# Designing a minibinder against an STAS domain-containing protein

The target is an STAS domain-containing protein from an Anaerolineae bacterium; the sequence may cover one domain of it.

Target sequence: MFKYHWDDEEKTVFRIIIRPPVIMGEVRDNLSPIYDMLDSVTHDVFVLVDVGNFMGLPPGIAGLAKDIMKNKRAHVPMHIIIGEGNSLKIGYNIVKLAAPRLAERMRIVSTDAEANTLIADYRKSHPPR

The binder is a 76-residue helical minibinder.

Starting design: MLSKEEKEEILSKDLRPYYEAIKENFGNSSKEKLENFIKFLEKDDEEIAKKFRKVLEYILKSGKSVKEFVKEIDNQ

Predicted complex (target, then binder):
Amino acid sequence: MFKYHWDDEEKTVFRIIIRPPVIMGEVRDNLSPIYDMLDSVTHDVFVLVDVGNFMGLPPGIAGLAKDIMKNKRAHVPMHIIIGEGNSLKIGYNIVKLAAPRLAERMRIVSTDAEANTLIADYRKSHPPR
Amino acid sequence: MLSKEEKEEILSKDLRPYYEAIKENFGNSSKEKLENFIKFLEKDDEEIAKKFRKVLEYILKSGKSVKEFVKEIDNQ
């Protein structure tokens, strides 16, 4: 299952929800619409990727990470992965190897509360102009 | 047994990131689990998988478990 939406009316937090089975073709087919939504605003957007309590490594993760790195948006300062498990740590290490500049913007947390803390901390140190 | 040069290669710029990923994620795993991960990754990114396989080949040459191999390399 792959779904996405804005969490807020101000369009500052963009949520992607991923649950097994992960179909990489579905993920790739939705990248263009997601980029269109991100491009509809000019202010900073935090992308939250909610992967849940258990996720096996999907095939094609390195290639996906490379594609996302090539298409990074300057106004997306952080990708926050919300999830648990050893597969997530392994996936993050693959991203660091395949797409290091994307990995620099990535954070991994276990809960929405932790994600919100990272967002609040970023906003405090990078006040809007 | 691994030579000094082979240990230095594992810790080189080329292989060190792959060694560290194995240590972090497979340090308490069997060599078979590590190899199955590498086989999976070969379908995703052959270049990255080749680097992981090169480290696995050194582990196999050592005759040690992944855990014992990590202890030996980290004591350099």
């Amino acid at each position: 299952m792959f779904k996405y939406h804005w969490d807020d009316e101000e369009k500052t937090v963009f949520r992607i929800i991923i649950r097994p089975p992960v179909i990489m073709g579905e993920v790739r087919d939705n990248l263009s619409p997601i980029y269109d939504m991100l491009d509809s605003v000019t202010h900073d957007v935090f992308v939250l990727v909610d992967v849940g309590n258990f996720m096996g490594l999907p095939p094609g993760i390195a290639g996906l990470a490379k594609d996302i790195m090539k298409n990074k948006r300057a106004h997306v300062p952080m990708h926050i992965i919300i999830g648990e498990g050893n597969s997530l740590k392994i996936g993050y290490n693959i991203v660091k190897l395949a797409a290091p500049r994307l990995a620099e913007r990535m954070r991994i947390v276990s809960t929405d509360a932790e994600a919100n803390t990272l967002i609040a901390d970023y906003r405090k140190s990078h006040p809007p102009r | 047994m691994l030579s000094k040069e082979e240990k230095e290669e594992i810790l080189s710029k080329d292989l060190r990131p792959y060694y560290e990923a194995i240590k972090e994620n497979f340090g308490n795993s069997s060599k078979e689990k590590l190899e199955n991960f590498i086989k999976f990754l070969e379908k995703d990114d052959e270049e990255i998988a080749k680097k992981f396989r090169k480290v696995l080949e050194y582990i196999l040459k050592s005759g040690k478990s992944v855990k014992e191999f990590v202890k030996e390399i980290d004591n350099q």

The site on the target combines a loop, L57 to G60, with two helical stretches: I61, A62, G63 and K66 in one, and K89, I90, N93, I94, L97 and A98 in the other. It is mostly hydrophobic, with two lysines and some exposed backbone. The starting design has no reliable predicted placement on it. Structures and outcomes alike are computed: each effect comes from a structure prediction model's scoring of the interface, and no experiment has confirmed any of them.

Each candidate below is compared with the incumbent, the best design so far.

## 1. I48D

The first candidate replaces the isoleucine at position 48, in helix 4 of the binder, with aspartate. It underperforms the starting design in silico, which remains the incumbent. Neither version is placed reliably, so no contact can explain the drop. Swapping a greasy side chain for a charged one may simply suit a hydrophobic site poorly.

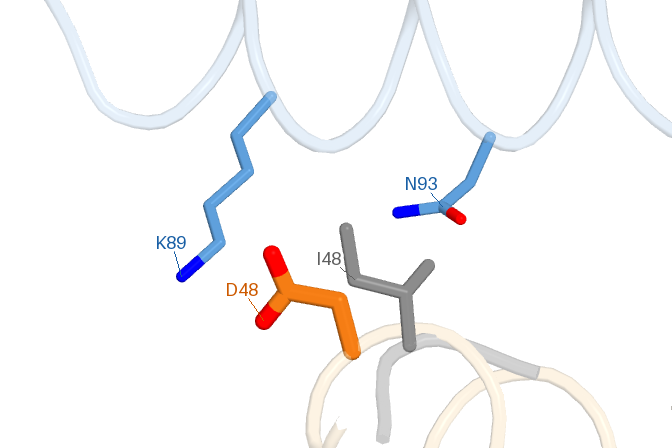
Close-up of I48D, with the old binder laid onto the new pose: old side chain gray, new one orange, and target residues K89 and N93 blue. Only one of the repeated predictions is pictured each time, with dashes for its possible hydrogen bonds; a bond that most other predictions lack is treated as absent in the text.

## 2. Y18Q

In helix 2, the tyrosine at position 18 becomes glutamine. The replacement is predicted to be damaging, and the starting design stays the incumbent. Again there is no dependable pose before or after, so the contacts are silent. What is certain is that an aromatic ring is exchanged for a smaller, polar amide, and losing that ring is a possible cause.

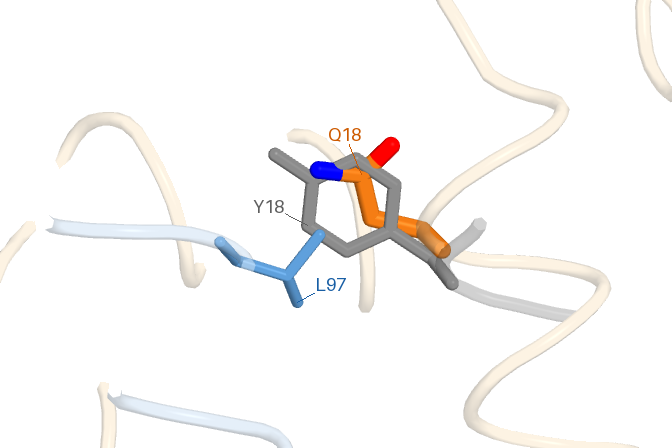
Close-up of Y18Q, with target residue L97 drawn.

## 3. A21F

One helical turn further along helix 2, the alanine at position 21 becomes phenylalanine. Predicted affinity increases by a large margin, and A21F becomes the incumbent. The starting design has no trustworthy contacts here, whereas F21 now rests against N93, I94 and L97 of the target. A large aromatic side chain probably gives this hydrophobic helix something to pack against that a lone methyl group cannot.

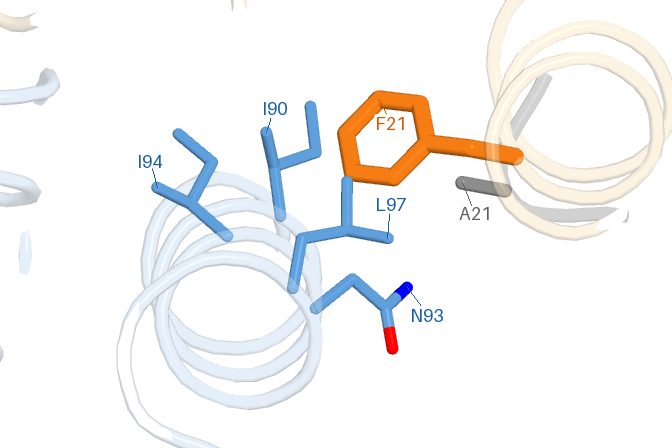
Close-up of A21F, with target residues I90, N93, I94 and L97 drawn.

## 4. F40Y

This candidate replaces the phenylalanine at position 40, in helix 3, with tyrosine. It outperforms the incumbent in silico, by a plain margin rather than a dramatic one, and is carried forward. F40 sits against L57, P58 and P59 of the target loop. Y40 keeps only the L57 packing but adds a hydrogen bond from its side chain to the backbone of P58. That polar contact likely outweighs the lost proline packing.

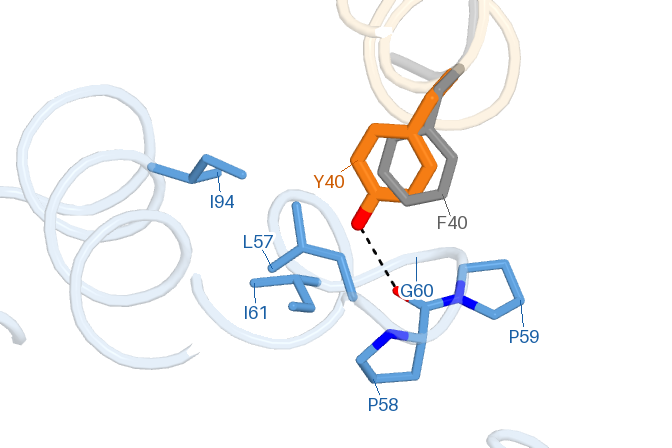
Close-up of F40Y, with target residues L57, P58, P59, G60, I61 and I94 drawn.

## 5. D44M

Also in helix 3, the aspartate at position 44 becomes methionine. Predicted binding is sharply reduced, and the incumbent is kept. D44 packs on G60 and A62, and its side chain hydrogen-bonds to the backbone of I61, A62 and G63. With M44 the model no longer finds a dependable placement at all. Methionine has no charge and cannot replace those hydrogen bonds, which is the likely reason.

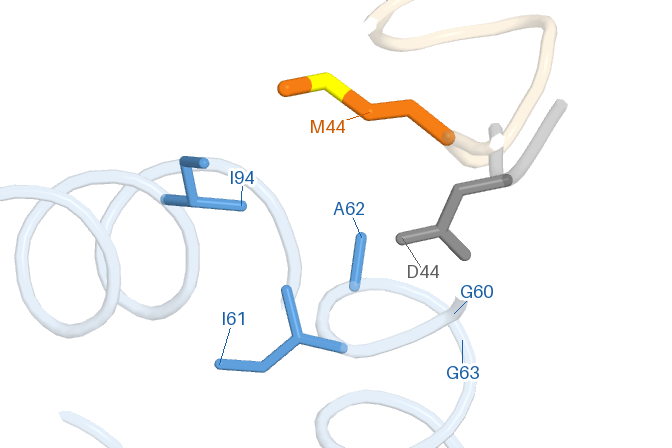
Close-up of D44M, with target residues G60, I61, A62, G63 and I94 drawn.

## 6. F21W

Position 21 returns, this time with tryptophan in place of the phenylalanine. The replacement is predicted to be strongly damaging, and F21 stays in the incumbent. F21 packs on N93, I94 and L97; with W21 the whole pose loses its reliability. Both residues are aromatic, so aromaticity alone is not enough. Tryptophan's greater bulk may be more than this spot accommodates.

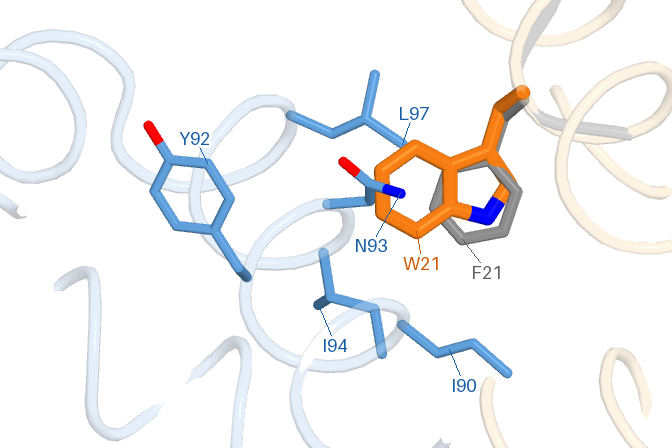
Close-up of F21W, with the variant laid onto the earlier design's pose and target residues I90, Y92, N93, I94 and L97 drawn.

## 7. Y40E

At position 40, glutamate is tried in place of the tyrosine. The candidate underperforms the incumbent in silico by a wide margin and is dropped. Y40 packs on L57 and hydrogen-bonds to the backbone of P58, while E40 makes no lasting contact with the target. Glutamate is polar but has no ring, and its negative charge finds no partner here, so both halves of the tyrosine's role appear to be lost.

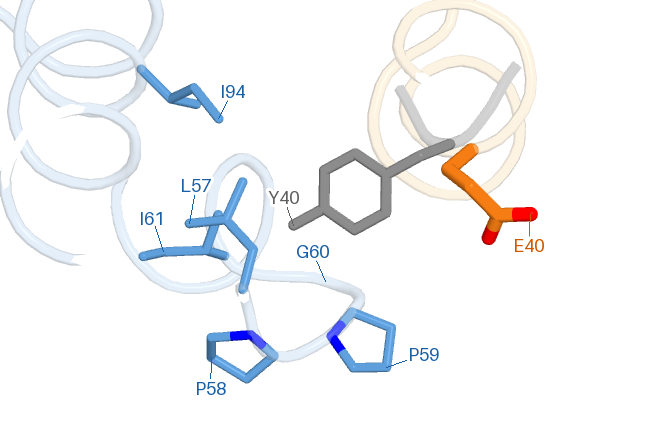
Close-up of Y40E, with target residues L57, P58, P59, G60, I61 and I94 drawn.

## 8. F37Y

Here the phenylalanine at position 37, in helix 3, becomes tyrosine. Predicted affinity decreases greatly, and the incumbent is unchanged. F37 packs on I94 of the target, and with Y37 no credible pose remains. The two side chains differ by a single hydroxyl group, so the likely problem is a polar group in a hydrophobic contact. The same exchange at position 40 is predicted to help, which shows how local such effects are.

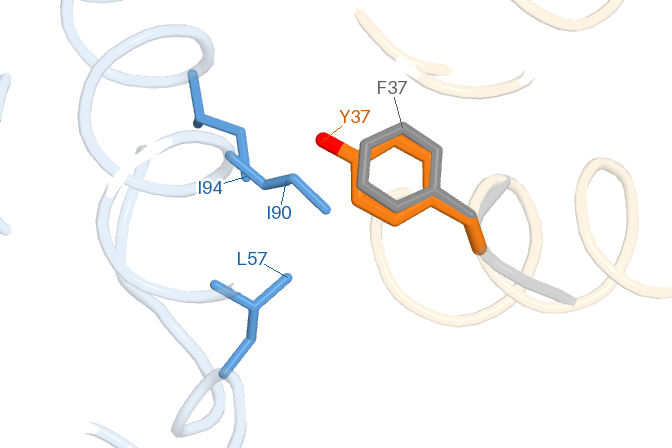
Close-up of F37Y, with the variant laid onto the earlier design's pose and target residues L57, I90 and I94 drawn.

## 9. F52Y

The same exchange is made in helix 4, where the phenylalanine at position 52 becomes tyrosine. It is predicted to be heavily damaging, and the incumbent stands. F52 packs on L97 of the target; after the replacement the model commits to no pose. As at position 37, an added hydroxyl beside a greasy partner is a plausible cause, though one lost contact seems little to account for so large a drop.

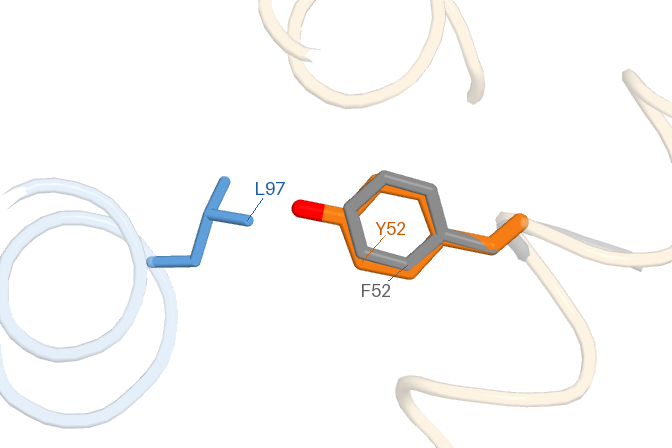
Close-up of F52Y, with the variant laid onto the earlier design's pose and target residue L97 drawn.

## 10. D44N

Position 44 is revisited with asparagine, which is close to aspartate in size but uncharged. Predicted binding is greatly reduced, and D44 is retained. The aspartate's packing on G60 and A62 and its hydrogen bonds to the backbone of I61, A62 and G63 give way to an unreliable pose. Since asparagine is polar and similar in size, the negative charge itself probably matters, which also fits the methionine result.

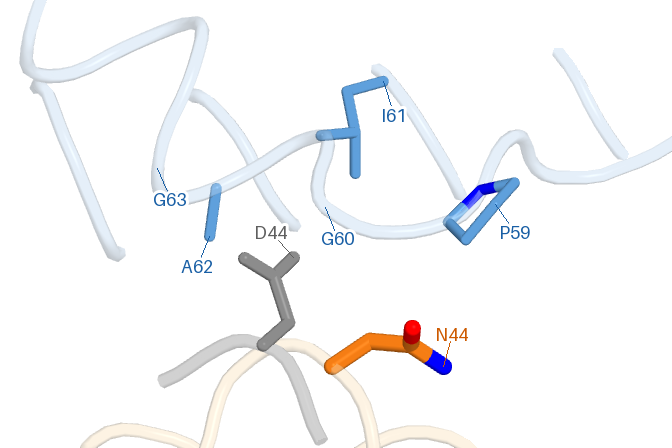
Close-up of D44N, with target residues P59, G60, I61, A62 and G63 drawn.

## 11. F21A

This candidate puts alanine back at position 21, now in a binder that also carries Y40. It falls far behind the incumbent in silico, so F21 stays. The packing on N93, I94 and L97 shrinks to a faint touch on N93. Elsewhere, Y40 gains packing on P59 and the binder's L41 on I94, but these gains evidently do not compensate. Alanine is probably too small to fill the space.

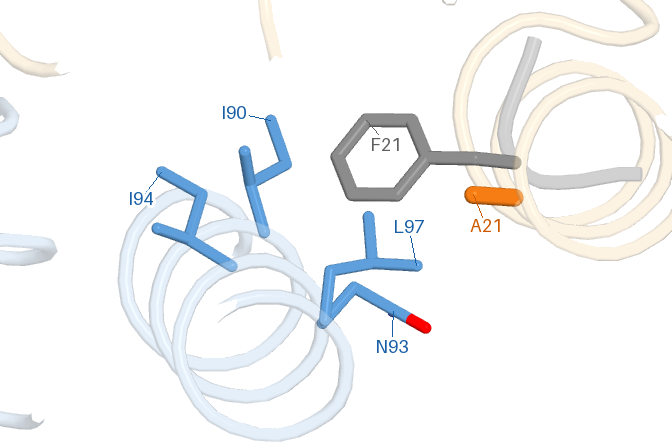
Close-up of F21A, with target residues I90, N93, I94 and L97 drawn.

## 12. N25D

Near the end of helix 2, the asparagine at position 25 becomes aspartate. The replacement is predicted to be advantageous, by a plain margin, and it joins the incumbent. N25 packs on I90 and hydrogen-bonds to N93 of the target. D25 keeps both contacts and adds a salt bridge with K89. A negative charge facing a lysine is the likely source of the gain.

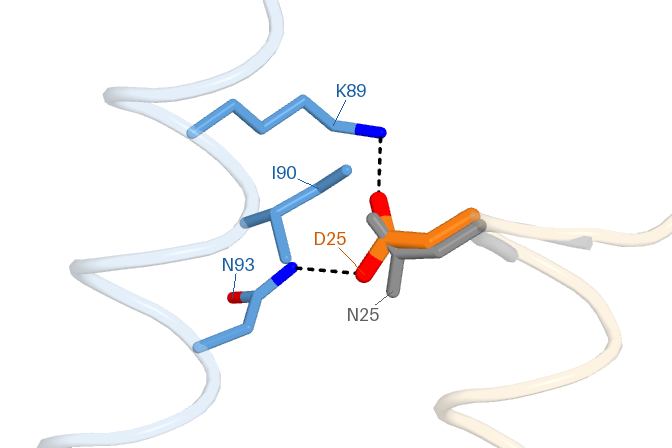
Close-up of N25D, with target residues K89, I90 and N93 drawn.

## 13. F37M

Methionine now replaces the phenylalanine at position 37. Predicted affinity decreases greatly, and the incumbent keeps F37. In this incumbent the ring packs on L57, I90 and I94; with M37 there is no reliable pose. Methionine is hydrophobic too, so greasiness alone does not seem to suffice, and the aromatic ring may be what counts.

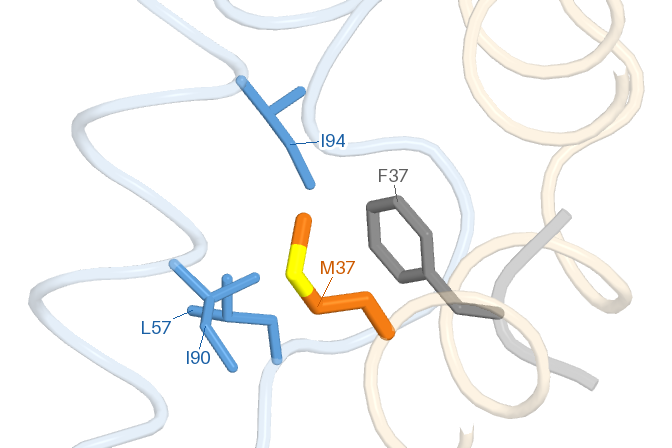
Close-up of F37M, with target residues L57, I90 and I94 drawn.

## 14. F21H

At position 21, histidine takes the place of phenylalanine. It is predicted to be strongly damaging, and the incumbent holds. F21 now packs on I90, N93, I94 and L97, and none of this survives in a dependable pose with H21. Histidine has a ring, but a smaller and more polar one, which probably suits these hydrophobic neighbors badly.

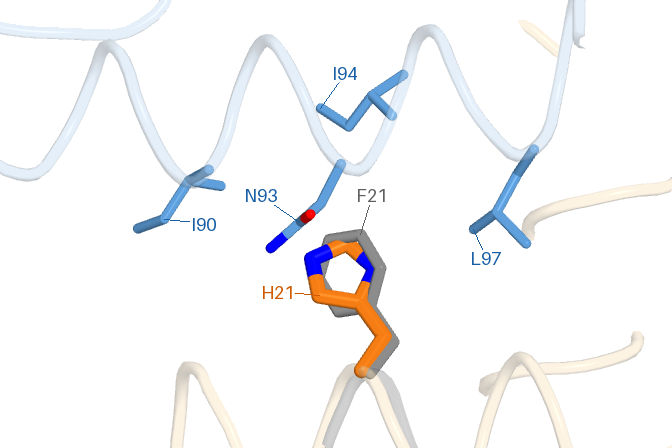
Close-up of F21H, with target residues I90, N93, I94 and L97 drawn.

## 15. P17L

In helix 2, the proline at position 17 becomes leucine. Predicted binding is essentially unchanged, so the replacement is tolerated but not carried forward. P17 only grazes L97 of the target, while L17 packs on it properly. The contacts do not explain why this extra packing brings no predicted benefit.

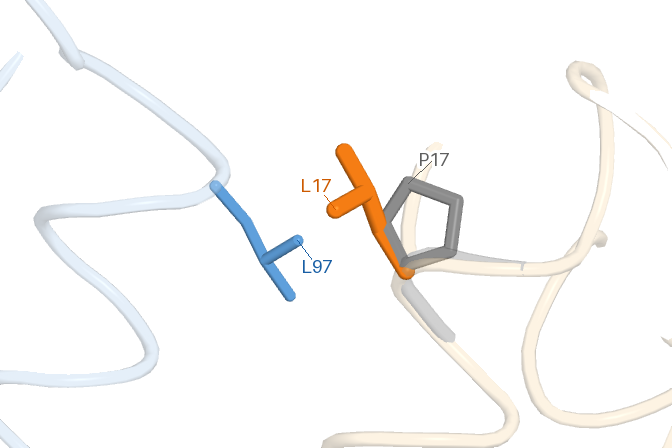
Close-up of P17L, with target residue L97 drawn.

## 16. F52R

Arginine replaces the phenylalanine at position 52. The candidate underperforms by a wide margin in silico, and F52 remains. Its packing on L97 disappears along with any trustworthy pose. A long, positively charged side chain is a poor substitute for a hydrophobic ring beside a leucine, which likely contributes.

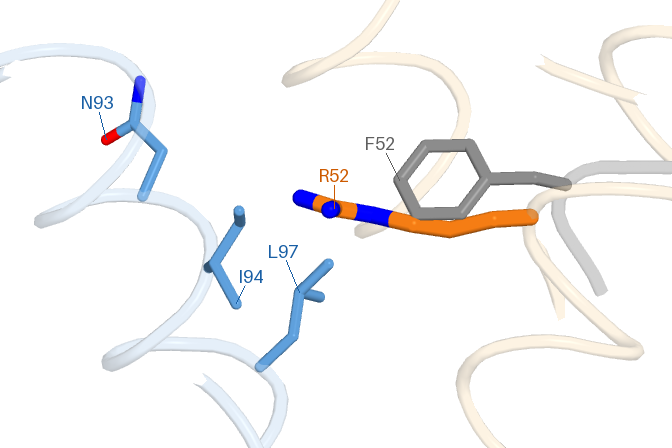
Close-up of F52R, with the variant laid onto the earlier design's pose and target residues N93, I94 and L97 drawn.

## 17. F37I

Isoleucine is placed at position 37 instead of phenylalanine. Predicted binding is again greatly reduced, and the incumbent is kept. F37's packing on L57, I90 and I94 is not recovered in any reliable pose. Isoleucine is hydrophobic but smaller and not aromatic, so this result agrees with methionine's: the ring itself seems to be needed.

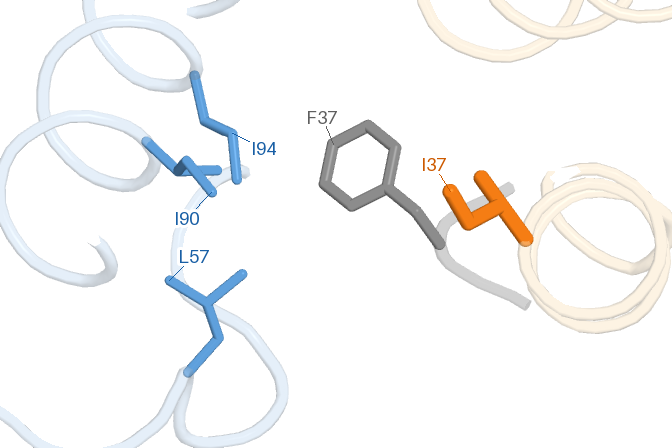
Close-up of F37I, with the variant laid onto the earlier design's pose and target residues L57, I90 and I94 drawn.

## 18. I48L

Position 48 comes up again, with leucine in place of the isoleucine. The replacement is predicted to be tolerated, with no real change, and the incumbent keeps I48. I48 packs on A98 of the target; L48 packs on A98 and L97. The two side chains are equally greasy and equal in size, which fits the even result.

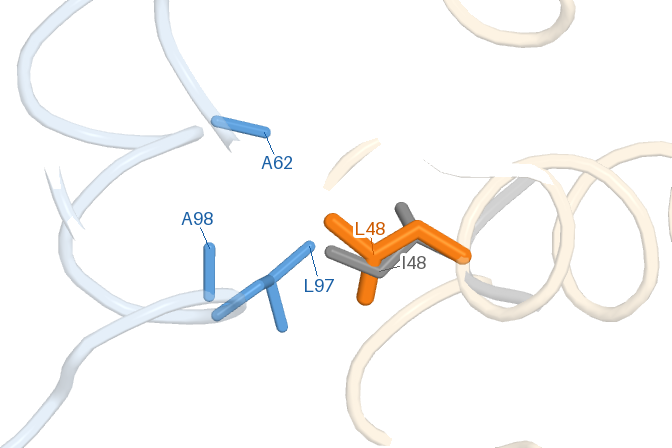
Close-up of I48L, with target residues A62, L97 and A98 drawn.

## The overall best

The best design is the starting sequence with A21F/F40Y/N25D. It is predicted to be far better than the start, and its modelled interface is confident.

Final design: MLSKEEKEEILSKDLRPYYEFIKEDFGNSSKEKLENFIKYLEKDDEEIAKKFRKVLEYILKSGKSVKEFVKEIDNQ

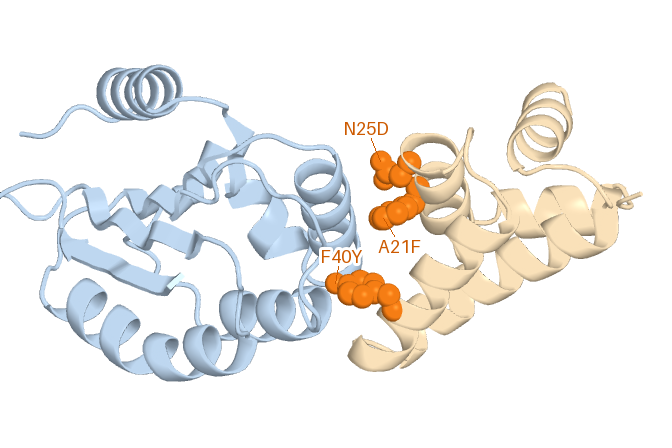
The whole final complex, with the target pale blue, the binder pale orange, and the side chains that differ from the start shown as orange spheres.

## What this target wants from a binder

The predictions favor a hydrophobic, aromatic core with acidic residues around it. Position 21 calls for phenylalanine against I90, N93, I94 and L97: alanine, tryptophan and histidine are all predicted to be much worse. Position 37 also wants phenylalanine, since tyrosine, methionine and isoleucine all fail there in silico. Position 52 favors phenylalanine beside L97 over tyrosine or arginine.

Position 40 is the exception, where tyrosine is favored for pairing a ring with a hydrogen bond to the backbone of P58.

Acidic side chains belong where the target offers lysines or open backbone. D25 pairs with K89, and D44 serves the backbone of I61 to G63, where neither asparagine nor methionine stands in for it. In the final model E24 also pairs with K89 and D45 with K66, but neither position was varied, so their worth is untested.

The rim is more forgiving. Position 48 accepts isoleucine or leucine, and position 17 proline or leucine. The predicted losses from I48D and Y18Q advise against polar residues there, but more weakly, because both were judged without a reliable pose.

The main things to avoid are polar groups at positions 21, 37 and 52, loss of the charge at 44, and the assumption that more packing always improves predicted binding.